# A minibinder against a DUF7691 domain: design review

The binder covered an arginine-rich surface of its target, a DUF7691 domain-containing protein from Micromonosporaceae. Helices and an adjoining loop made up most of this surface, with phenylalanines lying among the charged side chains, and the binder lay against it with two helices. Nothing was measured in a lab: structures and outcomes alike came from computer prediction.

Target sequence: MGYGVMAYAVDIDKLVALCGSGDDRTRRAVSGRFRDRIQRLNDDLGWSNERGEPSVFTAINHLVLGEQPTLDGAMYGYAFKFLVEFSGRFLDNRPFYPCRSHYLSDTIDPELAALGAGIRMSGLIFGGAPVAFPSPDDFPAIGHWTAAQVAADAERLREASTIELKTISGWLDEAAATGRGVVGFYH

Starting binder: MSFLERHIEEKFQEALDWGQKEYSEGLEPEDRKIVLATIVDTFEDYKWKFGSSSPLYAQLVALRALLEQ

The predicted pose of the binder on its target:
Amino acid sequence: MGYGVMAYAVDIDKLVALCGSGDDRTRRAVSGRFRDRIQRLNDDLGWSNERGEPSVFTAINHLVLGEQPTLDGAMYGYAFKFLVEFSGRFLDNRPFYPCRSHYLSDTIDPELAALGAGIRMSGLIFGGAPVAFPSPDDFPAIGHWTAAQVAADAERLREASTIELKTISGWLDEAAATGRGVVGFYH
Amino acid sequence: MSFLERHIEEKFQEALDWGQKEYSEGLEPEDRKIVLATIVDTFEDYKWKFGSSSPLYAQLVALRALLEQ
Repeated sequence: MGYGVMAYAVDIDKLVALCGSGDDRTRRAVSGRFRDRIQRLNDDLGWSNERGEPSVFTAINHLVLGEQPTLDGAMYGYAFKFLVEFSGRFLDNRPFYPCRSHYLSDTIDPELAALGAGIRMSGLIFGGAPVAFPSPDDFPAIGHWTAAQVAADAERLREASTIELKTISGWLDEAAATGRGVVGFYH
Repeated sequence: MSFLERHIEEKFQEALDWGQKEYSEGLEPEDRKIVLATIVDTFEDYKWKFGSSSPLYAQLVALRALLEQ
């Protein structure tokens, strides 16, 4: 199993507003909906909530409740991914899973530029989350496209001819239809 | 069905299981709003990606109806 891109169409303004909101009901819903996956992730990475140690559950609490982000950036990266998954729509990533990150920067990004697009796949996986928290040292790498960037480039990609660019064009159309941005993870 | 399509369907099954559990435990009104919004989004996204013929879709429709009562 190789590394690749997972991308989600999401209302970035609502996601940003959720972080630091103190909305304990939504925090409980996220942690409850994803409990089994969060527990498996914690176990796989050696983070035990059962011993009172910080874990991805703790990082979700920090993000939503606005607490100081004192934990490992990977905990915040995965916690943030669960927040994105809670309301986001997973986008068809078949051309980008698996893929190496230099493929995106060296091949796909120049093709996007040739269409006059401002979005970059390297920006989608390395450009940073739309919410501030300590960056993961390695995985998940995180980036995003704002709703404005999505809307601006949707028309530009309609002339796309390759499967990769047509796939991205489909992402832009899906996200733009509901005024959403795109958040991406590489892991 | 591809490996990635299976993963997407597992995401939808996860939301359904959670929503059914929350409904069966007796939701407070504000919690019901959150669960309903999630199920509505999940139902529409499932329909968009897979259409309406699967048992999972029928279960999402049924759960949405229960949450809207």

Each trial was made from the template, meaning the best design up to that point, and was compared with it.

## 1. W18V

With W18V in helix 1, predicted affinity fell sharply. The tryptophan had rested against target A29, G32 and R33, and the variant could not be placed reliably on the target. Small residues such as alanine and glycine leave room on a helix for a broad ring, which valine was probably too short to replace.

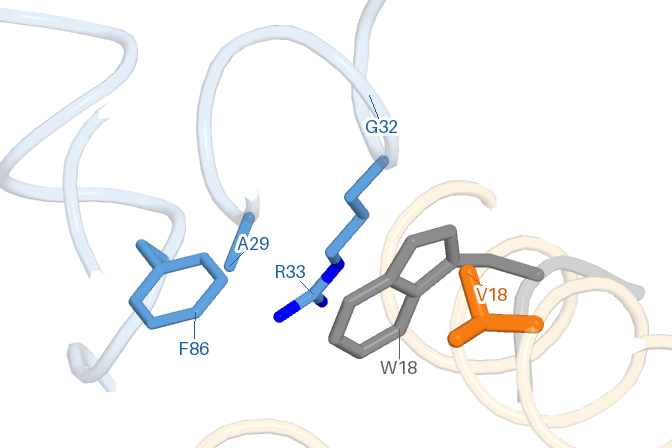
W18V overlaid on the template's pose, with the old side chain in gray, the new one in orange and target A29, G32, R33 and F86 in blue. Throughout, dashed lines are the polar contacts of just the one model drawn; only those that persist from model to model count as bonds in the text.

## 2. L4F

L4F, near the start of helix 1, came out far ahead in the prediction and became the template. Leucine had reached only target R94, whereas phenylalanine lay along the loop at F90, L91, D92 and R94. Binder S2 and E5 also engaged target R94, the latter through a salt bridge, and binder K11 met target F90, although binder D45 lost its salt bridge to target R89. The larger, flatter side chain seems to have seated this end of the helix against the loop.

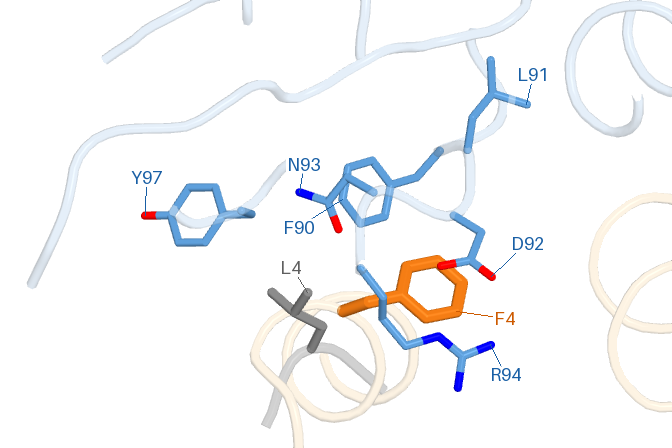
L4F beside target F90, L91, D92, N93, R94 and Y97.

## 3. F50M

F50M in helix 2 was predicted to be harmless, with no clear gain, and was not kept. Neither side chain made a lasting contact with the target, which may be why exchanging one hydrophobic residue for another mattered little.

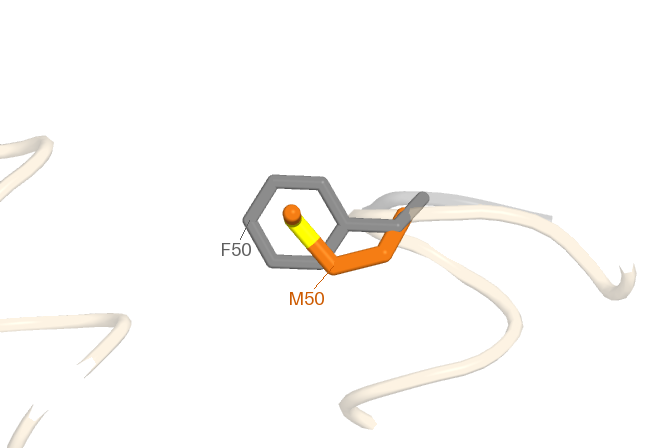
F50M, with no target residue near enough to be drawn.

## 4. W48Y

Predicted affinity stayed about level with W48Y in helix 2, and the template was unchanged. Tryptophan had lain against target E174 and A177, and tyrosine retained only E174. The smaller aromatic ring apparently sufficed, suggesting that the contact with A177 contributed little.

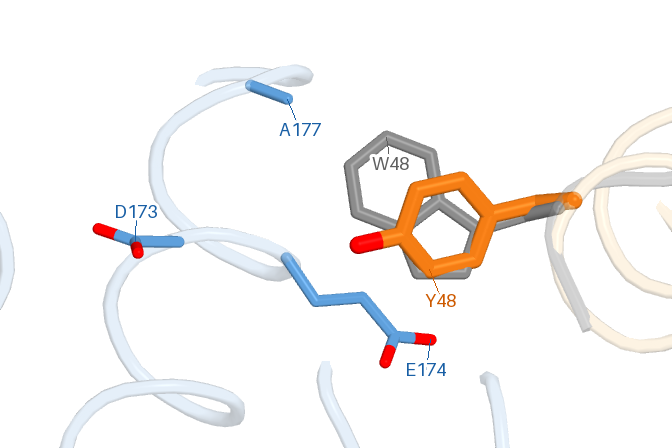
W48Y near target D173, E174 and A177.

## 5. E14Q and D31W

The variant with E14Q in helix 1 and D31W in helix 2 was predicted to bind far worse. Glutamine still touched target R37, but lacked glutamate's salt bridge to it and its contact with target F34. Tryptophan leaned on target R25, R28 and A29, where aspartate had formed salt bridges to both arginines. New interactions elsewhere, including a salt bridge from binder E10 to target R40, did not compensate. Removing acids opposite a basic surface was the likely cost, though the share of each substitution is unknown.

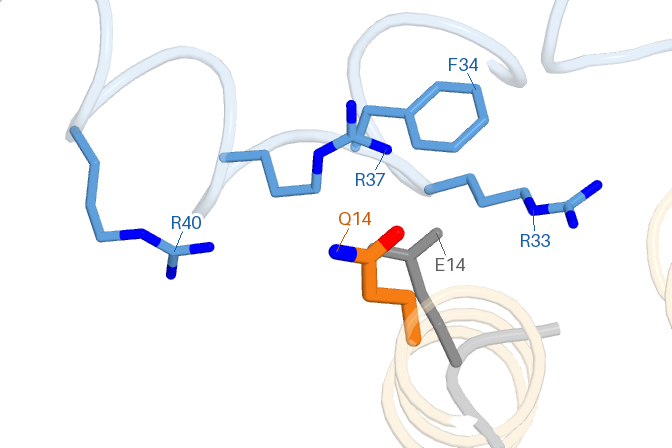
E14Q among target R33, F34, R37 and R40.

## 6. D41E

D41E in helix 2 came out roughly even in the prediction and was not carried forward. Both acids formed salt bridges with target R89 and R180, and the longer glutamate also nestled against R89. These flexible arginines seemed able to accommodate either length.

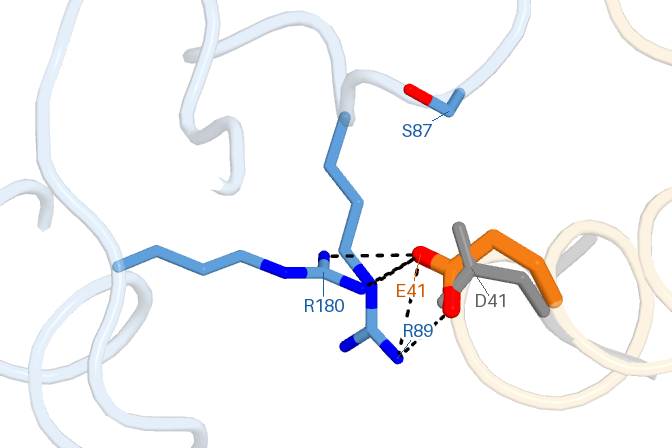
D41E with target S87, R89 and R180.

## 7. F3L and D45P

Together, F3L in helix 1 and D45P in helix 2 were predicted to be very harmful. Binder F3 had contacted target M6 and Y97, while binder D45 had lain against target R89, close to the like charge of target E174. The variant had no dependable binding position. Proline could have distorted helix 2, and leucine could have covered less surface than the ring, but neither was tested alone.

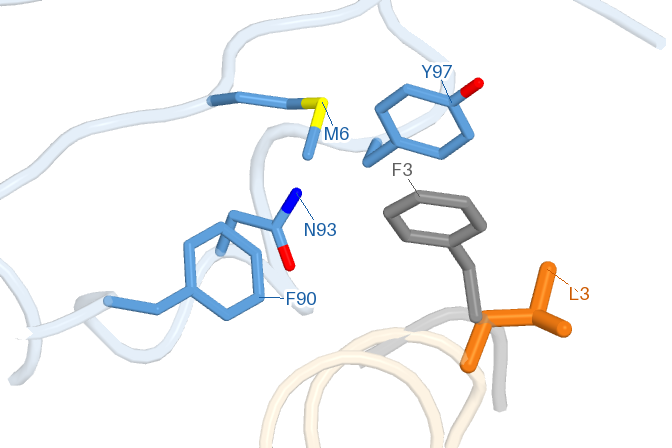
F3L superimposed on the template's pose, near target M6, F90, N93 and Y97.

## 8. H7F and W18A

H7F and W18A, both in helix 1, left the design far behind in the prediction. Histidine had touched target M6 and F90, and tryptophan target A29, R33 and F86. As with W18V, the placement of the binder became uncertain. Losing the tryptophan could account for this, so the trial said little about H7F.

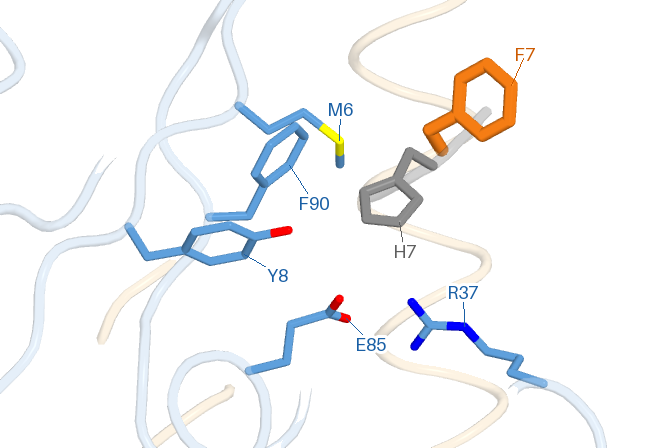
H7F overlaid on the template's pose, with target M6, Y8, R37, E85 and F90.

## 9. K11V and E14D

Predicted affinity fell when K11V and E14D were combined in helix 1. Lysine had touched target F90 and hydrogen-bonded to the backbone of target G88, despite the nearby positive charge of target R33. Valine only grazed R33. Aspartate just brushed target R37, without glutamate's salt bridge or its contact with target F34. The shorter acid plausibly lacked the reach, though valine may have contributed.

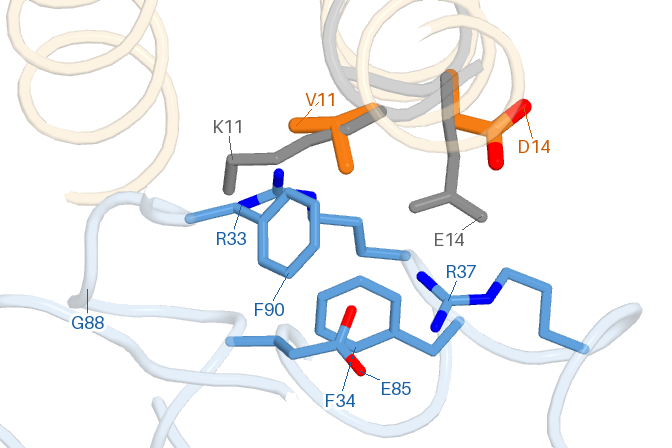
K11V and E14D facing target R33, F34, R37, E85, G88 and F90.

## 10. A15I

With A15I in helix 1, the design was predicted to bind worse. Alanine had scarcely met target R33, whereas isoleucine pressed against it. Binder E14 gained a salt bridge to that arginine, but binder I8 and K11 lost contact with target F90, and binder D41 lost its salt bridge to target R89. The added bulk may have nudged the binder away from the loop.

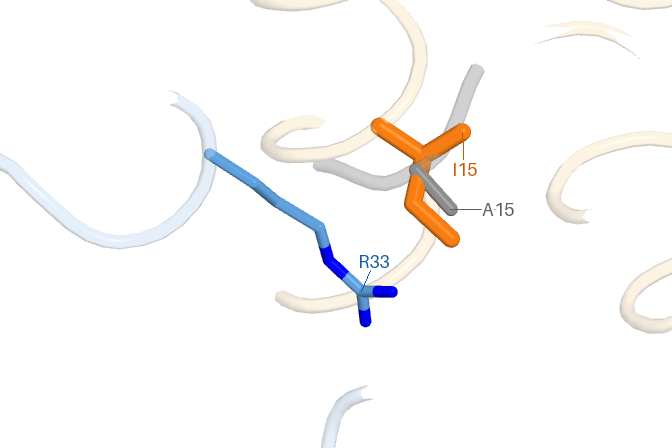
A15I next to target R33.

## 11. F4Q

F4Q in helix 1 brought a large fall in predicted affinity. Glutamine kept the ring's contacts with target F90 and D92 but not those with L91 and R94, and the salt bridge from binder E5 to target R94 disappeared. A flexible polar side chain appeared to be a poor substitute for an aromatic face on this loop.

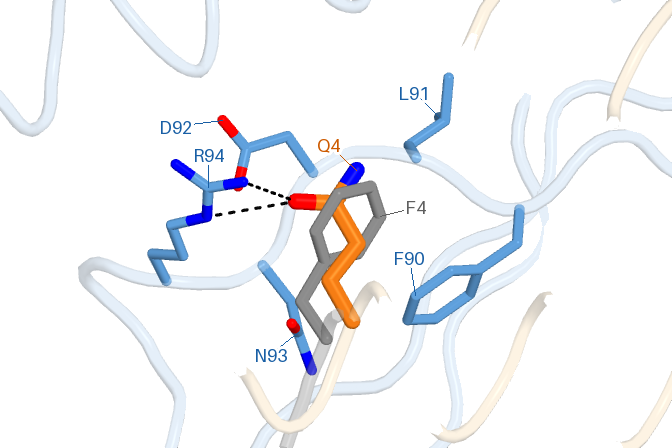
F4Q along target F90, L91, D92, N93 and R94.

## 12. T38D

T38D in helix 2 was predicted to be harmful. Threonine had made only glancing contact with target R33 and F86. Aspartate formed a salt bridge with R33, as did binder E14, so the contacts alone did not explain the loss. One possibility is that confining a charge here cost more in lost hydration than the pairing returned.

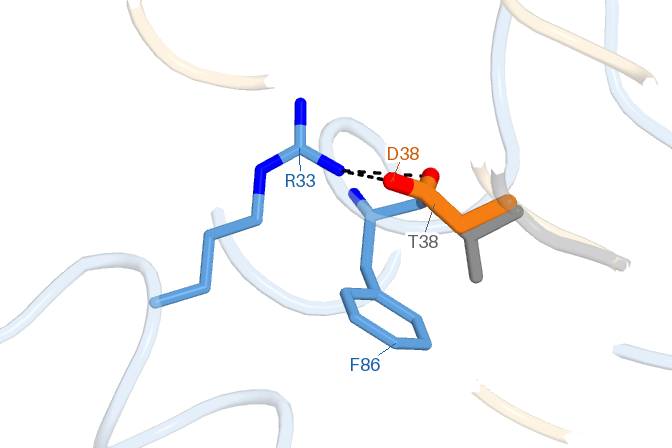
T38D beside target R33 and F86.

## 13. T38W

At the same position, T38W came out far behind in the prediction. Tryptophan made fuller contact than threonine with target R33 and F86, and hydrogen-bonded to the F86 backbone. However, binder E14 left target F34 and R37 for R33, and binder K11 lost target F90. The large ring probably gained its own contacts by displacing those of helix 1.

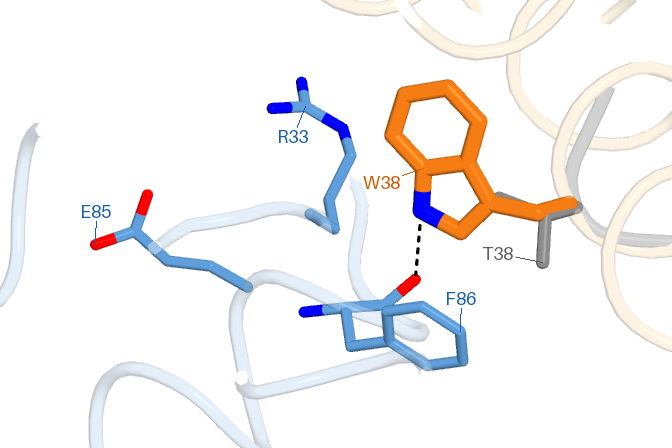
T38W with target R33, E85 and F86.

## 14. F3L and E14F

Pairing F3L with E14F in helix 1 gave a variant predicted to bind far worse. In the template, F3 had met target M6 and Y97, and E14 had touched target F34 while pairing with target R37. No trustworthy arrangement of the new complex emerged. Phenylalanine cannot supply that salt bridge, but F3L, also present in trial 7, may have shared the blame.

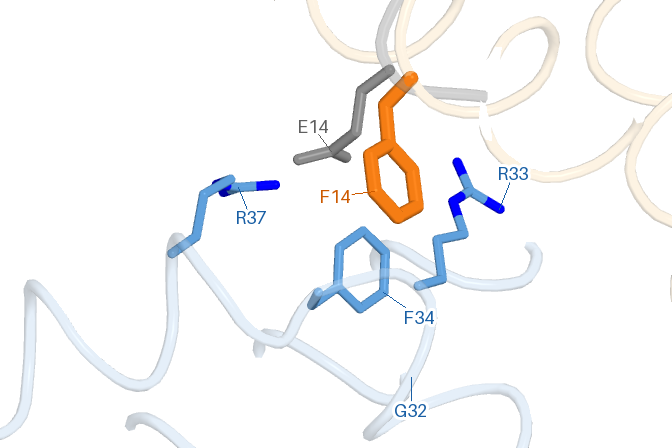
E14F superimposed on the template's pose, near target G32, R33, F34 and R37.

## 15. E28R and T38R

Predicted affinity fell steeply with E28R, in the loop between the helices, and T38R in helix 2. Glutamate had formed a salt bridge with target R25, and threonine had sat at the edge of target R33 and F86. The variant's position was too uncertain to read contacts from. Both substitutions introduced positive charge opposite target arginines, making repulsion a reasonable explanation, perhaps with crowding at position 38.

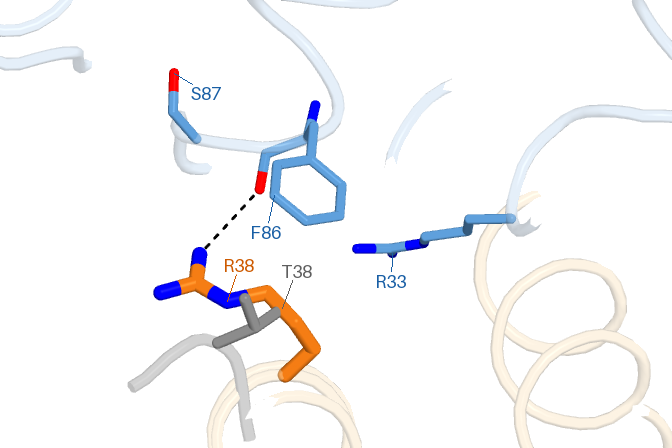
T38R near target R33, F86 and S87.

## 16. H7E and K11D

The helix 1 substitutions H7E and K11D were jointly predicted to be very harmful. Glutamate kept histidine's contact with target F90 but lost M6. Aspartate traded lysine's contacts at target G88 and F90 for salt bridges to R33 and R37, and came near the negative charge of target E85. Meanwhile, binder E14 lost target F34 and R37, and binder W18 lost target F86. The new aspartate may have competed with binder E14 for the same arginine.

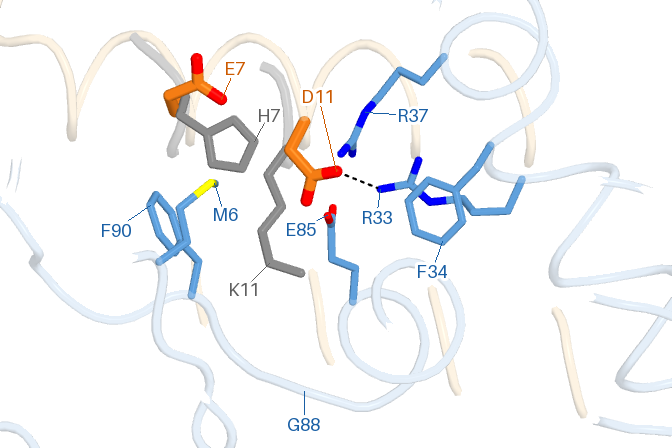
K11D and H7E among target M6, R33, F34, R37, E85, G88 and F90.

## 17. F4V

With F4V in helix 1, the design was predicted to bind far worse. Of the loop residues that phenylalanine had covered, valine reached only target R94. Binder S2, F3 and K11 also lost contact with target R94, M6 and F90, respectively. Taken with leucine and glutamine, this suggested that the ring's breadth mattered and hydrophobicity alone was insufficient.

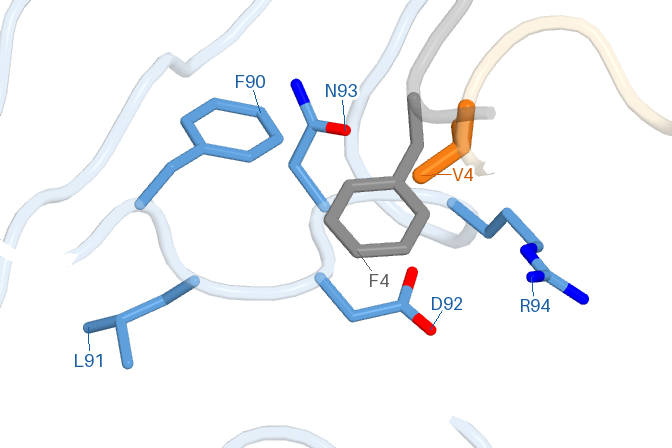
F4V beside target F90, L91, D92, N93 and R94.

## 18. K11S and F43V

Predicted affinity rose with K11S in helix 1 and F43V in helix 2, and both were kept. Serine made no lasting target contact, giving up lysine's interactions with target G88 and F90 but also removing a positive charge near target R33. Binder position 43 had no persistent contact before or after. Relief of repulsion is plausible, provided the partner substitutions or other costs outweighed it in trials 9 and 16. F43V could equally have acted through the binder's own packing, so neither can be credited alone.

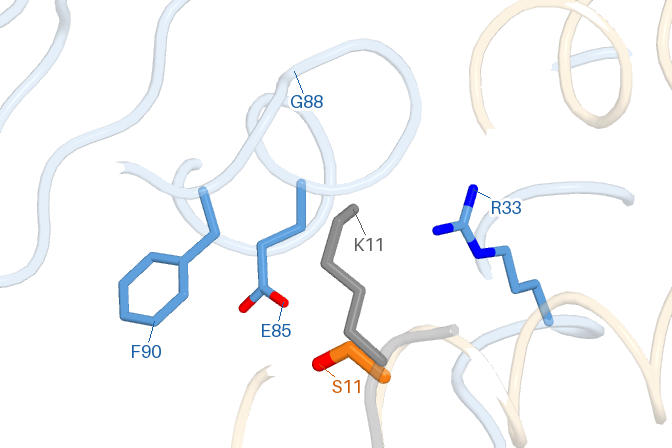
K11S near target R33, E85, G88 and F90.

## The resulting design

The best design carried L4F, K11S and F43V. It came out far ahead of the starting binder in the prediction, and its interface was modelled with confidence.

Final binder: MSFFERHIEESFQEALDWGQKEYSEGLEPEDRKIVLATIVDTVEDYKWKFGSSSPLYAQLVALRALLEQ

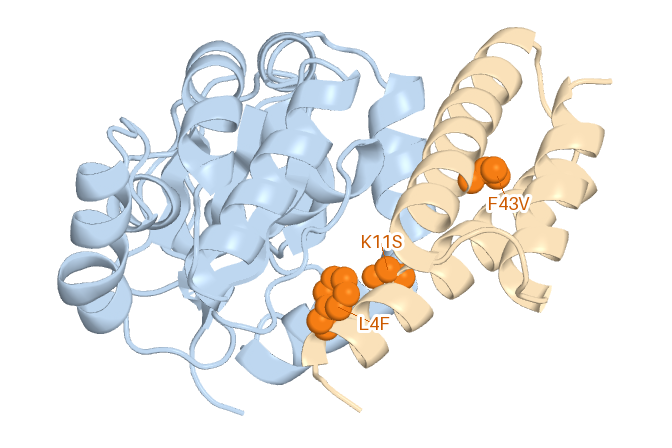
The whole final complex, with the target in pale blue, the binder in pale orange and the side chains that differ from the start as orange spheres.

## What this target wants from a binder

The predictions favored aromatic anchors toward both ends of helix 1: F4 on the target loop from F90 to R94, and W18 against target A29, R33 and F86. Single substitutions supported both. Binder F3 and H7 extended the interface to target M6, though they were changed only in pairs.

They also favored acids within reach of the target's arginines: binder E14 opposite R37, E28 opposite R25, and D31 opposite R25 and R28. That evidence came from paired substitutions and was less direct. Binder position 41 accepted either acid opposite target R89 and R180, and position 48 accepted tryptophan or tyrosine.

Near target R33, the preference was for small, uncharged binder residues: A15, T38 and, more tentatively, S11. The predictions argued against shrinking the aromatic anchors, adding bulk at positions 15 or 38, and removing or reversing the established negative charges. Extra acids near target R33 did not help either, as those variants gained salt bridges yet were predicted to bind worse.